Interviewer: The target is a nitroreductase family protein from Tritrichomonadida, possibly just one domain of it.

Target sequence: MFEAIEQRRTCRSFDASRKIPREVLEKIANAGVVTPTGVDAQSFDLFVVSKQETLDKVAESALGHLPAPFTDRGYTKDQIFYHAPTVIFIVPARTDREDCVNYDLRIIADSICIAAQLNGVNSAIIGLASCAPSDELKQILGLPNEATAVGVALGYAAADWKPQPKDM

Starting minibinder sequence: SLADLLVRAVSVNSQATVLVNGERPRRIAFIDDHLVIFYVRRDGRRHRIRALLRQVPSDDPDRPRFEVESYEADGRIYPGQPN

A model of the two together, with the target as the first chain:
Amino acid sequence: MFEAIEQRRTCRSFDASRKIPREVLEKIANAGVVTPTGVDAQSFDLFVVSKQETLDKVAESALGHLPAPFTDRGYTKDQIFYHAPTVIFIVPARTDREDCVNYDLRIIADSICIAAQLNGVNSAIIGLASCAPSDELKQILGLPNEATAVGVALGYAAADWKPQPKDM
Amino acid sequence: SLADLLVRAVSVNSQATVLVNGERPRRIAFIDDHLVIFYVRRDGRRHRIRALLRQVPSDDPDRPRFEVESYEADGRIYPGQPN
């Protein structure tokens, strides 16, 4: 079918020292912005965060509110974003369509991951970021409204990580 | 211009809902650089506006305030707000 879709693998170990060039980040984020969503809802903003202090605050907020099955698993803040130097947060601007919002968040996240692969950038969709309470997430990121968000971690794989070979 | 109106509306309150011709413009916010990119359609063409913002003191700690330092539209760079 499509080489980028077939080759993309979730990266769970990033080289925190390797920054993505701004022009590459803009190409990747643009794919999210132009993604078709529900019929009447082009109602997402993308918040691109590269400051580790900010990412740490989001990770700590999410850790403090993990659901019960996850509280005993020993997660650390470093495991939320896998040391990724950049995370794009997909934030709905509209909160009155809860059934469409979750579907649209995943469509946009997948488009960002494919665009990352096309630019030689590794990615991971971060569901645990949604465990941060909406009021804390709003304050940490400076969002216009309280909202849940999906994160896409972006960066380059750590030197000792290799994607699984493609199985024919 | 449409770029001027959009940038002025955003620079007053980053949390405000901004409408252009009755629709909310799509945006990408680079939080650490105080850079916002808007994508608007006009006359069947997509326009990209890049606005560099500067945070200014706010009376409400829950509502950060920004001013436009400069913006780029149609390949030209403009100062933020007129005096």
């Amino acid at each position: 079918m499509f080489e980028a879709i077939e080759q993309r693998r979730t990266c769970r170990s990033f080289d925190a020292s390797r920054k993505i060039p701004r022009e590459v980040l803009e190409k990747i984020a643009n794919a999210g912005v132009v993604t078709p969503t529900g019929v009447d809802a082009q109602s997402f903003d993308l918040f691109v965060v590269s400051k580790q202090e900010t990412l740490d605050k989001v990770a700590e907020s999410a850790l403090g509110h993990l659901p019960a099955p996850f509280t005993d698993r020993g997660y650390t803040k470093d495991q939320i974003f896998y040391h990724a130097p950049t995370v794009i947060f997909i934030v709905p601007a509209r909160t009155d369509r809860e059934d469409c919002v979750n579907y649209d968040l995943r469509i946009i996240a997948d488009s960002i991951c494919i665009a990352a692969q096309l630019n030689g950038v590794n990615s991971a969709i971060i569901g645990l970021a949604s465990c941060a309470p909406s009021d804390e997430l709003k304050q940490i990121l400076g969002l216009p409204n309280e909202a849940t968000a999906v994160g896409v971690a972006l960066g380059y794989a750590a030197a000792d990580w290799k994607p699984q070979p493609k199985d024919m | 211009s449409l770029a001027d109106l959009l940038v002025r509306a955003v620079s007053v309150n980053s949390q405000a809902t901004v409408l252009v011709n009755g629709e909310r413009p799509r945006r990408i916010a680079f939080i650490d650089d105080h850079l916002v990119i808007f994508y608007v359609r006009r006359d069947g063409r997509r326009h990209r506006i890049r606005a560099l913002l500067r945070q200014v003191p706010s009376d409400d700690p829950d509502r950060p305030r920004f001013e436009v330092e400069s913006y780029e539209a149609d390949g030209r760079i403009y100062p933020g707000q007129p005096n």

All structures and binding outcomes here are computational estimates, and none has been measured.

What does the first swap, A29V, do?

Designer: It gives what is expected to be a stronger binder, and becomes the running best. Like the alanine, Val29 makes backbone hydrogen bonds with the target's Leu46 and Val48 and rests against its Phe47. With those contacts unchanged, one possible explanation is that branched valine favors the strand shape this pairing needs.

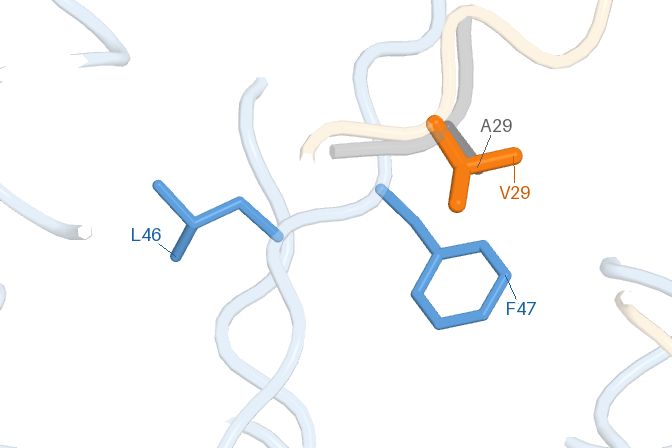
A29V beside Leu46 and Phe47, with the old side chain in gray, the new one in orange and the target's residues in blue. Dashes in these pictures mark polar contacts in a single prediction; the description keeps to bonds found in a majority of the models.

Interviewer: And adding Q15K?

Designer: Predicted binding stays about level, so the swap is dropped. Gln15, on a binder strand, only brushes the target's Pro144 and Asn145. Lys15 lands near the target's Lys138, a like charge that offers it no partnership.

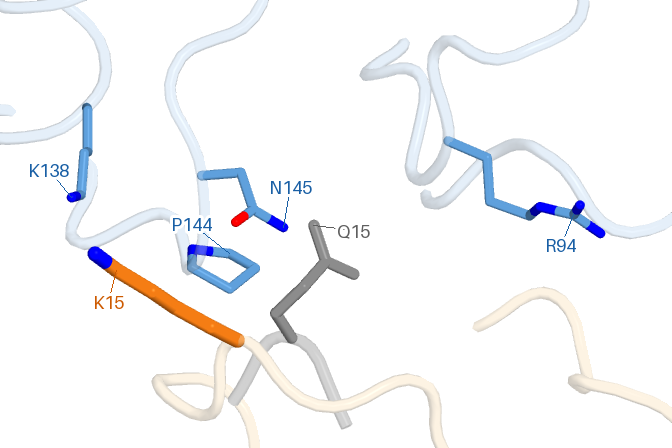
Q15K with the target's Arg94, Lys138, Pro144 and Asn145.

Interviewer: What about L6E/Q15K/R27N?

Designer: This is expected to be a stronger binder, and all three carry forward. In a binder loop, Arg27's salt bridge with the target's Asp45 gives way to a hydrogen bond from Asn27 to the backbone of the target's Phe44. Lys15 now lies against the target's Leu141 and Gly142, while position 6 has no lasting contact either way.

The pose also shifts. The binder's Phe30 takes over the pairing with the target's Leu46 and Val48, suggesting that the strand slides by one residue. No single swap can take the credit.

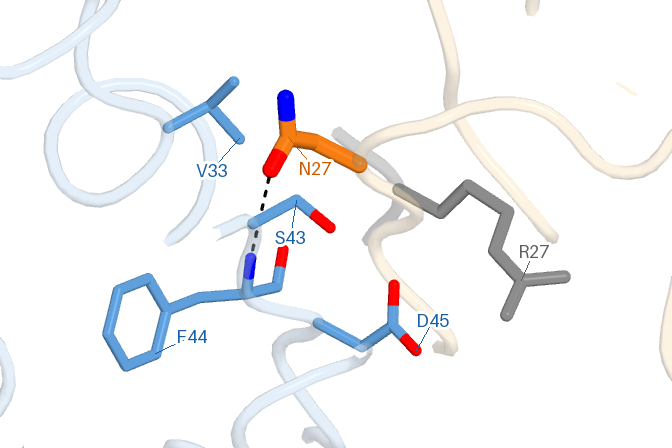
R27N with the target's Val33, Ser43, Phe44 and Asp45.

Interviewer: How does N13G/T17S/Q55E compare?

Designer: It is expected to bind about as well, and the running best stands. Glycine loses Asn13's hold on the target's Gly142 and Leu143, while binder positions 17 and 55 stay off the interface. New contacts may compensate: the binder's Val12 reaches Gly142, and its Lys15 hydrogen-bonds to the target's Thr54.

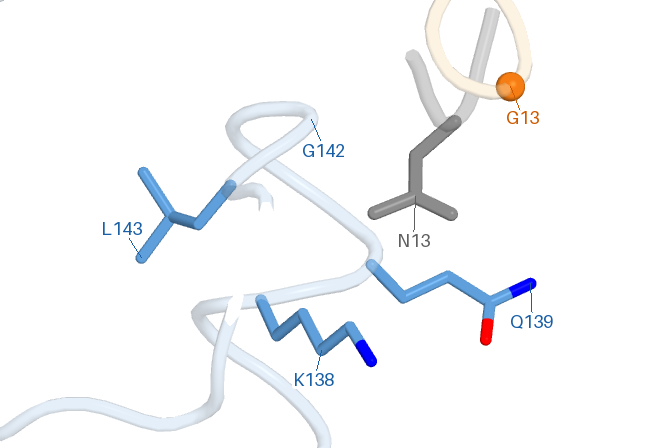
N13G with the target's Lys138, Gln139, Gly142 and Leu143.

Interviewer: What happens with R24P/R26K/D32L?

Designer: A much weaker binder is expected, and it is discarded. In the running best, Arg24 forms a salt bridge with the target's Asp45, Arg26 bonds to the backbone of its Asp40 and Gln42, and Asp32 bonds to that of its Val48 and Ser50. The variant has no reliably predicted placement, so I cannot describe new contacts or say which swap matters most.

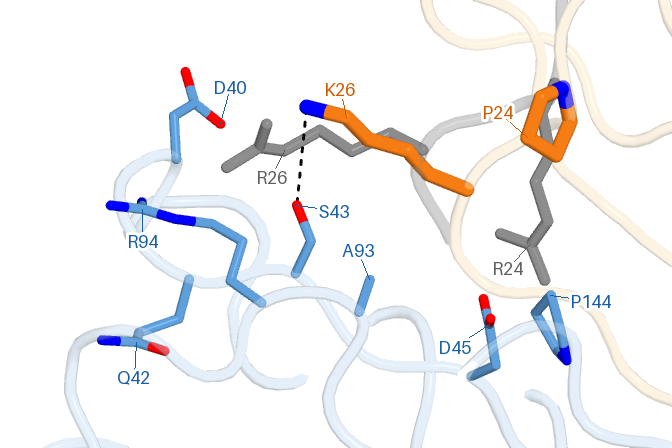
R26K and R24P with target residues including Asp40, Gln42, Asp45 and Arg94.

Interviewer: And V12T/N27L/L35H?

Designer: That design is expected to be a weaker binder, so it goes no further. Thr12 loses valine's contact with the target's Pro144, and His35 merely grazes the target's Arg22, whereas Leu35 leaned on its Glu26. Leu27 trades the bond to the target's Phe44 for backbone bonds with Asp45 and Leu46 as the pose shifts. Leucine's side chain cannot hydrogen-bond, which may contribute, though the swaps are not separated.

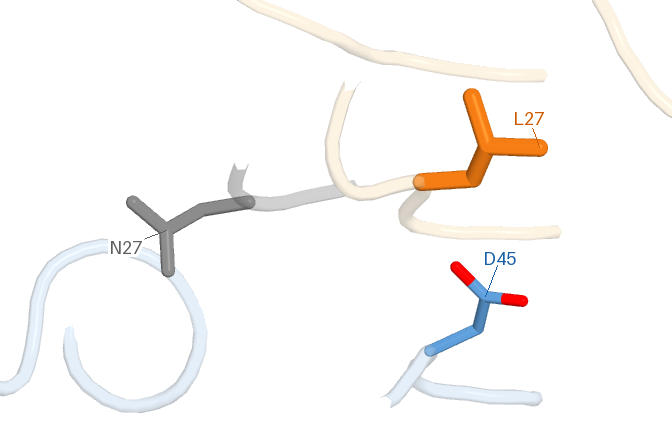
N27L near the target's Asp45, with the old binder laid onto the new pose.

Interviewer: What does F30L do alone?

Designer: Expected binding hardly changes, and Phe30 stays. Leucine keeps the backbone pairing with the target's Leu46 and Val48 and the contact with its Phe47. It no longer touches the target's Asp45, but the binder's Ile28 now does. An aromatic ring appears unnecessary here.

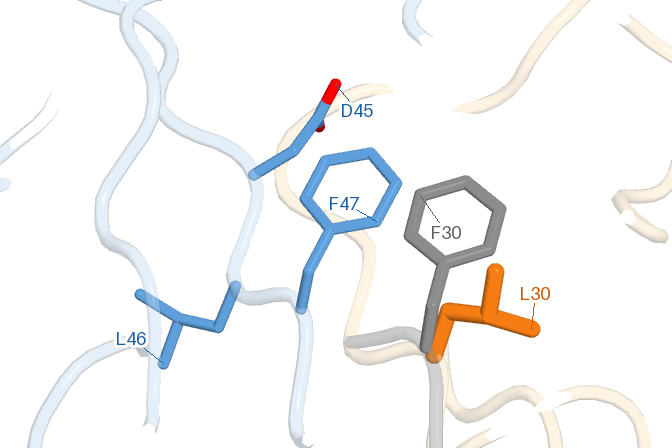
F30L with the target's Asp45, Leu46 and Phe47.

Interviewer: How about N27A/I37V/R50F?

Designer: We would expect a far weaker binder, and none of these is kept. Ala27 lacks the hydrogen bond to the target's Phe44. On the binder's sheet, the shorter Val37 no longer reaches the target's Glu26, and Phe50 touches that glutamate but cannot replace arginine's salt bridge. The binder's Leu35 lets go of it too, so a loosened grip around Glu26 is a plausible part of the cost.

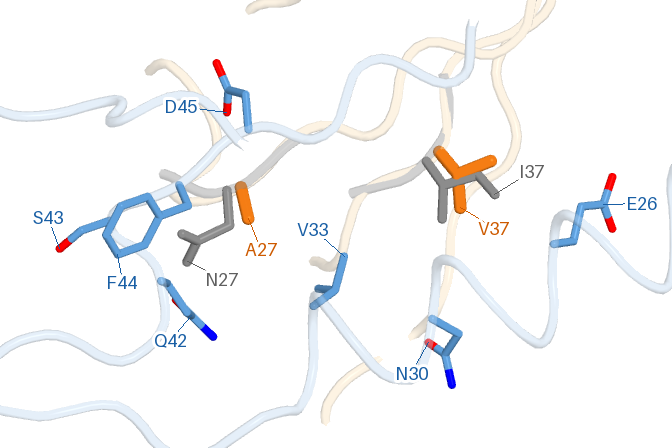
N27A and I37V with target residues including Glu26, Asn30, Phe44 and Asp45.

Interviewer: What comes of R48K?

Designer: It is expected to be neither a stronger nor a weaker binder, so Arg48 remains. The arginine only skims the target's Glu26 and Asn30, and lysine skims just Asn30. Keeping the charge at such a marginal position probably disturbs little.

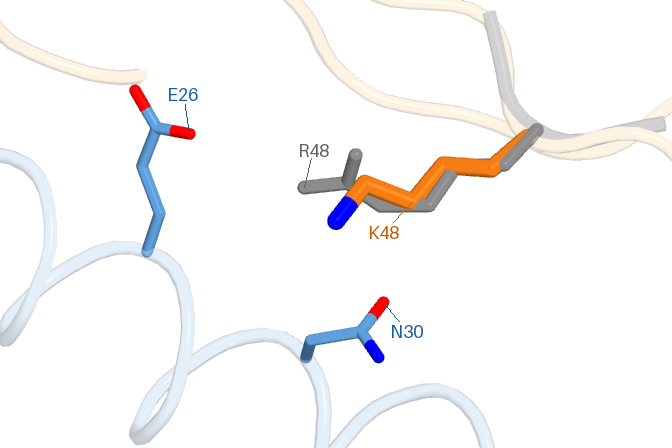
R48K with the target's Glu26 and Asn30.

Interviewer: Where does V12A/R24M/D32N land?

Designer: It is expected to be a much weaker binder and is set aside. Ala12 loses the contact with the target's Pro144, and uncharged Met24 gives up the salt bridge with its Asp45. Asn32 preserves aspartate's bonds to the target's Val48 and Ser50, though not its charge. The lost salt bridge is a reasonable suspect, without being isolated.

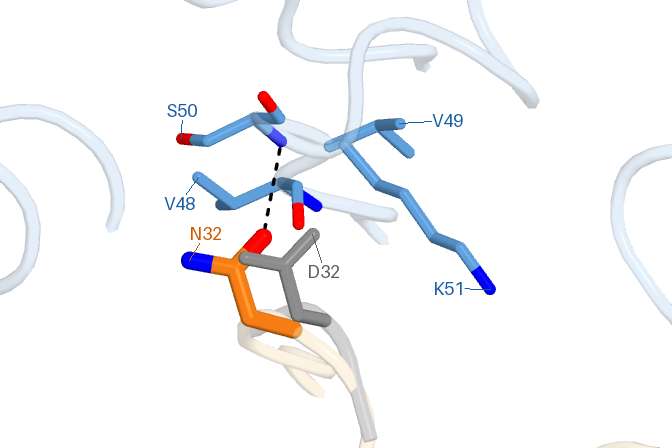
D32N with the target's Val48, Val49, Ser50 and Lys51.

Interviewer: And F30L/H34D/D59A?

Designer: Together they make what is expected to be a stronger binder, the new running best. Leu30 keeps phenylalanine's strand pairing and its contact with the target's Phe47. Asp34 comes just within reach of the target's Arg22, where histidine had no lasting contact, and position 59 stays clear of the target. Elsewhere, the binder's Lys15 gains a hydrogen bond to the target's Thr54.

Since F30L alone made little difference, the other swaps or the combination probably matter. Attraction between Asp34 and Arg22 could help, but that contact is faint.

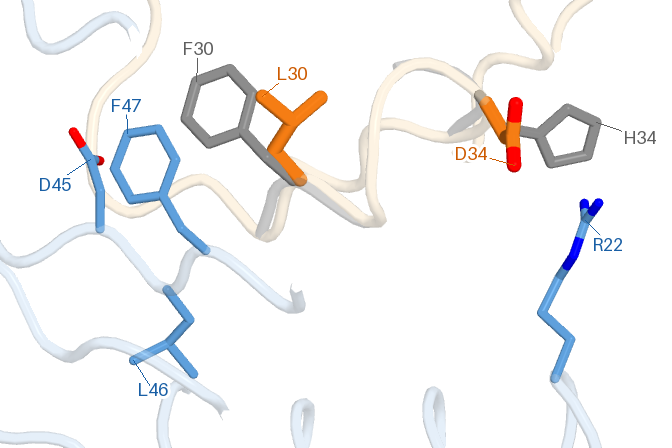
F30L and H34D with the target's Arg22, Asp45, Leu46 and Phe47.

Interviewer: Does L52F change anything?

Designer: Very little in predicted binding, so Leu52 stays. Both side chains on this binder strand only graze the target's Arg22. The binder's Arg50 is no longer close to that like charge, but this brings no evident gain.

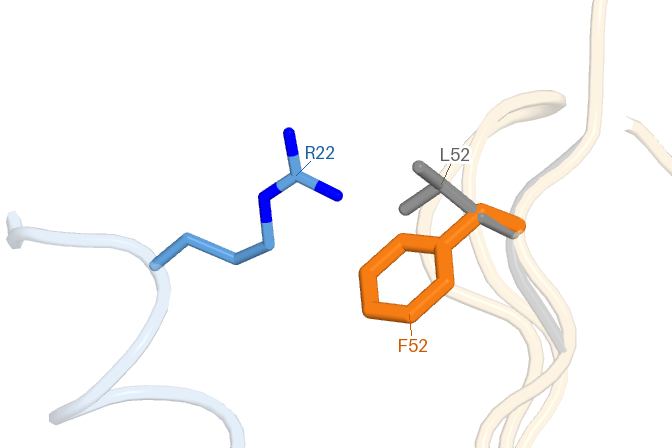
L52F beside the target's Arg22.

Interviewer: What about N13A/D33Q/R50Q?

Designer: The expectation is a far weaker binder, leaving the running best in place. Ala13 still touches the target's Gln139, as asparagine did. Gln33, however, loses aspartate's salt bridge with the target's Lys51, and Gln50 loses arginine's with its Glu26. Glutamine is polar but neutral, so I suspect the missing charges. Both replacements of Arg50 so far accompany large drops, each alongside other swaps.

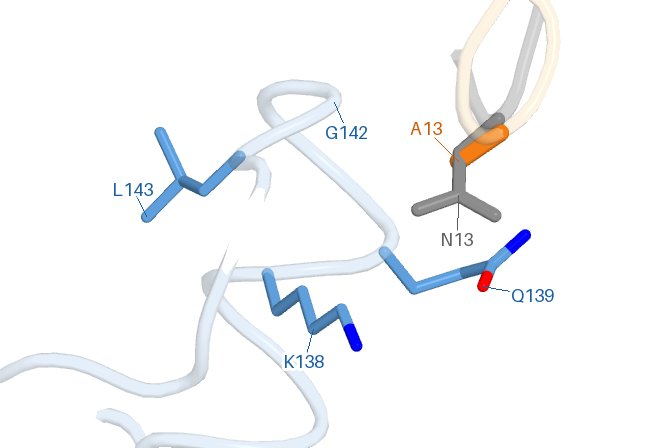
N13A with the target's Lys138, Gln139, Gly142 and Leu143.

Interviewer: How does D4S/V36A/R42A fare?

Designer: This one is expected to be a stronger binder, and it becomes the running best. None of these binder positions, one in a loop and two on a strand, holds a contact with the target before or after. Elsewhere, the binder's Ile31 gains contact with the target's Glu26, while its Val29 leaves the target's Ala29 and its Tyr39 loses a bond to the target's Asn30. The contacts do not clearly explain the gain.

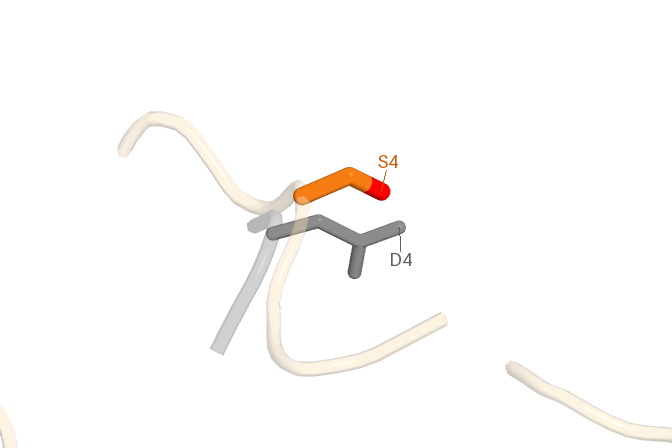
D4S, with no target residue close enough to be drawn.

Interviewer: What does the charge reversal R26E do?

Designer: A binder of similar strength is expected, so Arg26 is retained. The arginine forms a salt bridge with the target's Asp40 but sits near its positive Arg94. Glutamate forms a salt bridge with Arg94 instead. With both charges on offer, this loop position can apparently use either.

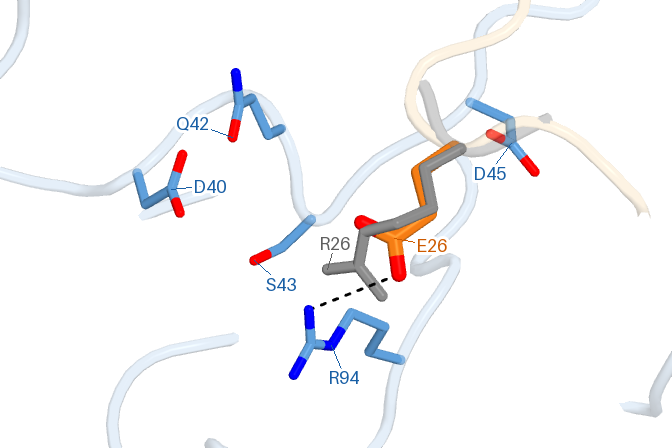
R26E with the target's Asp40, Gln42, Ser43, Asp45 and Arg94.

Interviewer: And N13A/N27L/V29Q?

Designer: It is expected to be a much weaker binder and is not adopted. Ala13 keeps the contact with the target's Gln139, but Leu27 loses asparagine's contacts with its Ser43 and Phe44 and pairs with its Leu46. Where Val29 rested against Leu46, Gln29 makes backbone bonds to Leu46 and Val48 and touches the target's Phe47. The pose shifts, seemingly back toward the starting strand alignment, which may account for some of the loss.

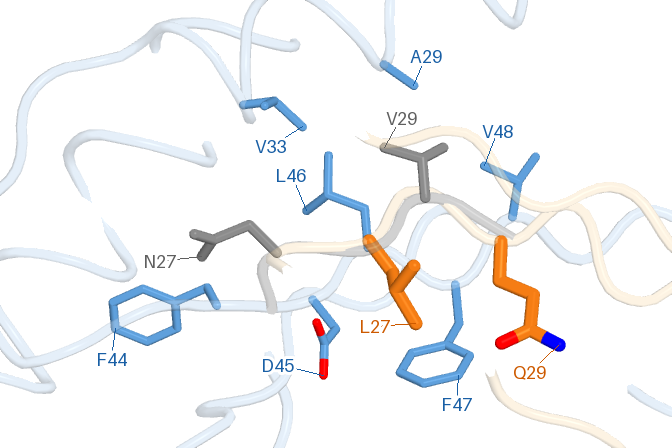
N27L and V29Q with target residues including Phe44, Asp45, Leu46, Phe47 and Val48.

Interviewer: Which design is best overall?

Designer: The one carrying D4S/L6E/Q15K/R27N/A29V/F30L/H34D/V36A/R42A/D59A. It is expected to be a far stronger binder than the start, and its interface is predicted with confidence.

Final sequence: SLASLEVRAVSVNSKATVLVNGERPRNIVLIDDDLAIFYVRADGRRHRIRALLRQVPSADPDRPRFEVESYEADGRIYPGQPN

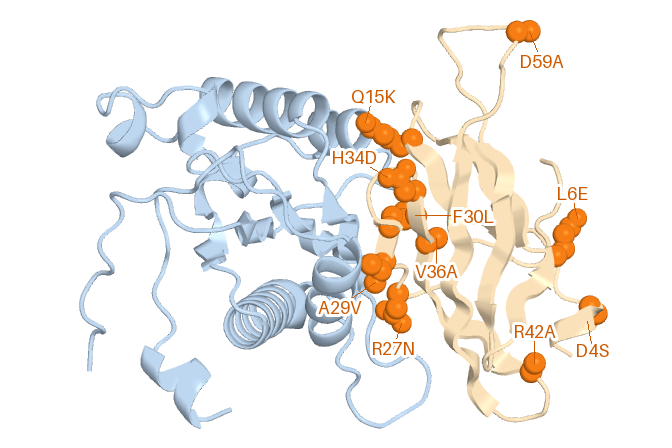
The whole final complex, with the target in pale blue, the binder in pale orange and the side chains that differ from the start as orange spheres.

Interviewer: So what does this target want from a binder?

Designer: The predictions favor a binder strand paired with the target's, with the backbones of binder residues 28, 30 and 32 bonding to its Leu46 and Val48. Along that stretch they favor hydrophobic side chains: valine at 29 against the target's Leu46, and leucine or phenylalanine at 30 against its Phe47. Just before it, the small, polar Asn27 reaches the backbone of the target's Phe44.

Around this core, they favor complementary charges: the binder's Arg24 with the target's Asp45, Asp33 with Lys51, and Arg50 with Glu26. The binder's Ile31, Leu35 and Ile37 also gather around that glutamate, while its Val12 and Lys15 cover the target's Gly142. Binder position 26 accepts arginine or glutamate, and the conservative swaps at 48 and 52 matter little.

The predictions argue against neutralizing the salt bridges at 24, 33 and 50, putting leucine or alanine at 27, or trimming the hydrophobic contacts around the target's Glu26. Those warnings come from combined swaps, so each position's share remains uncertain.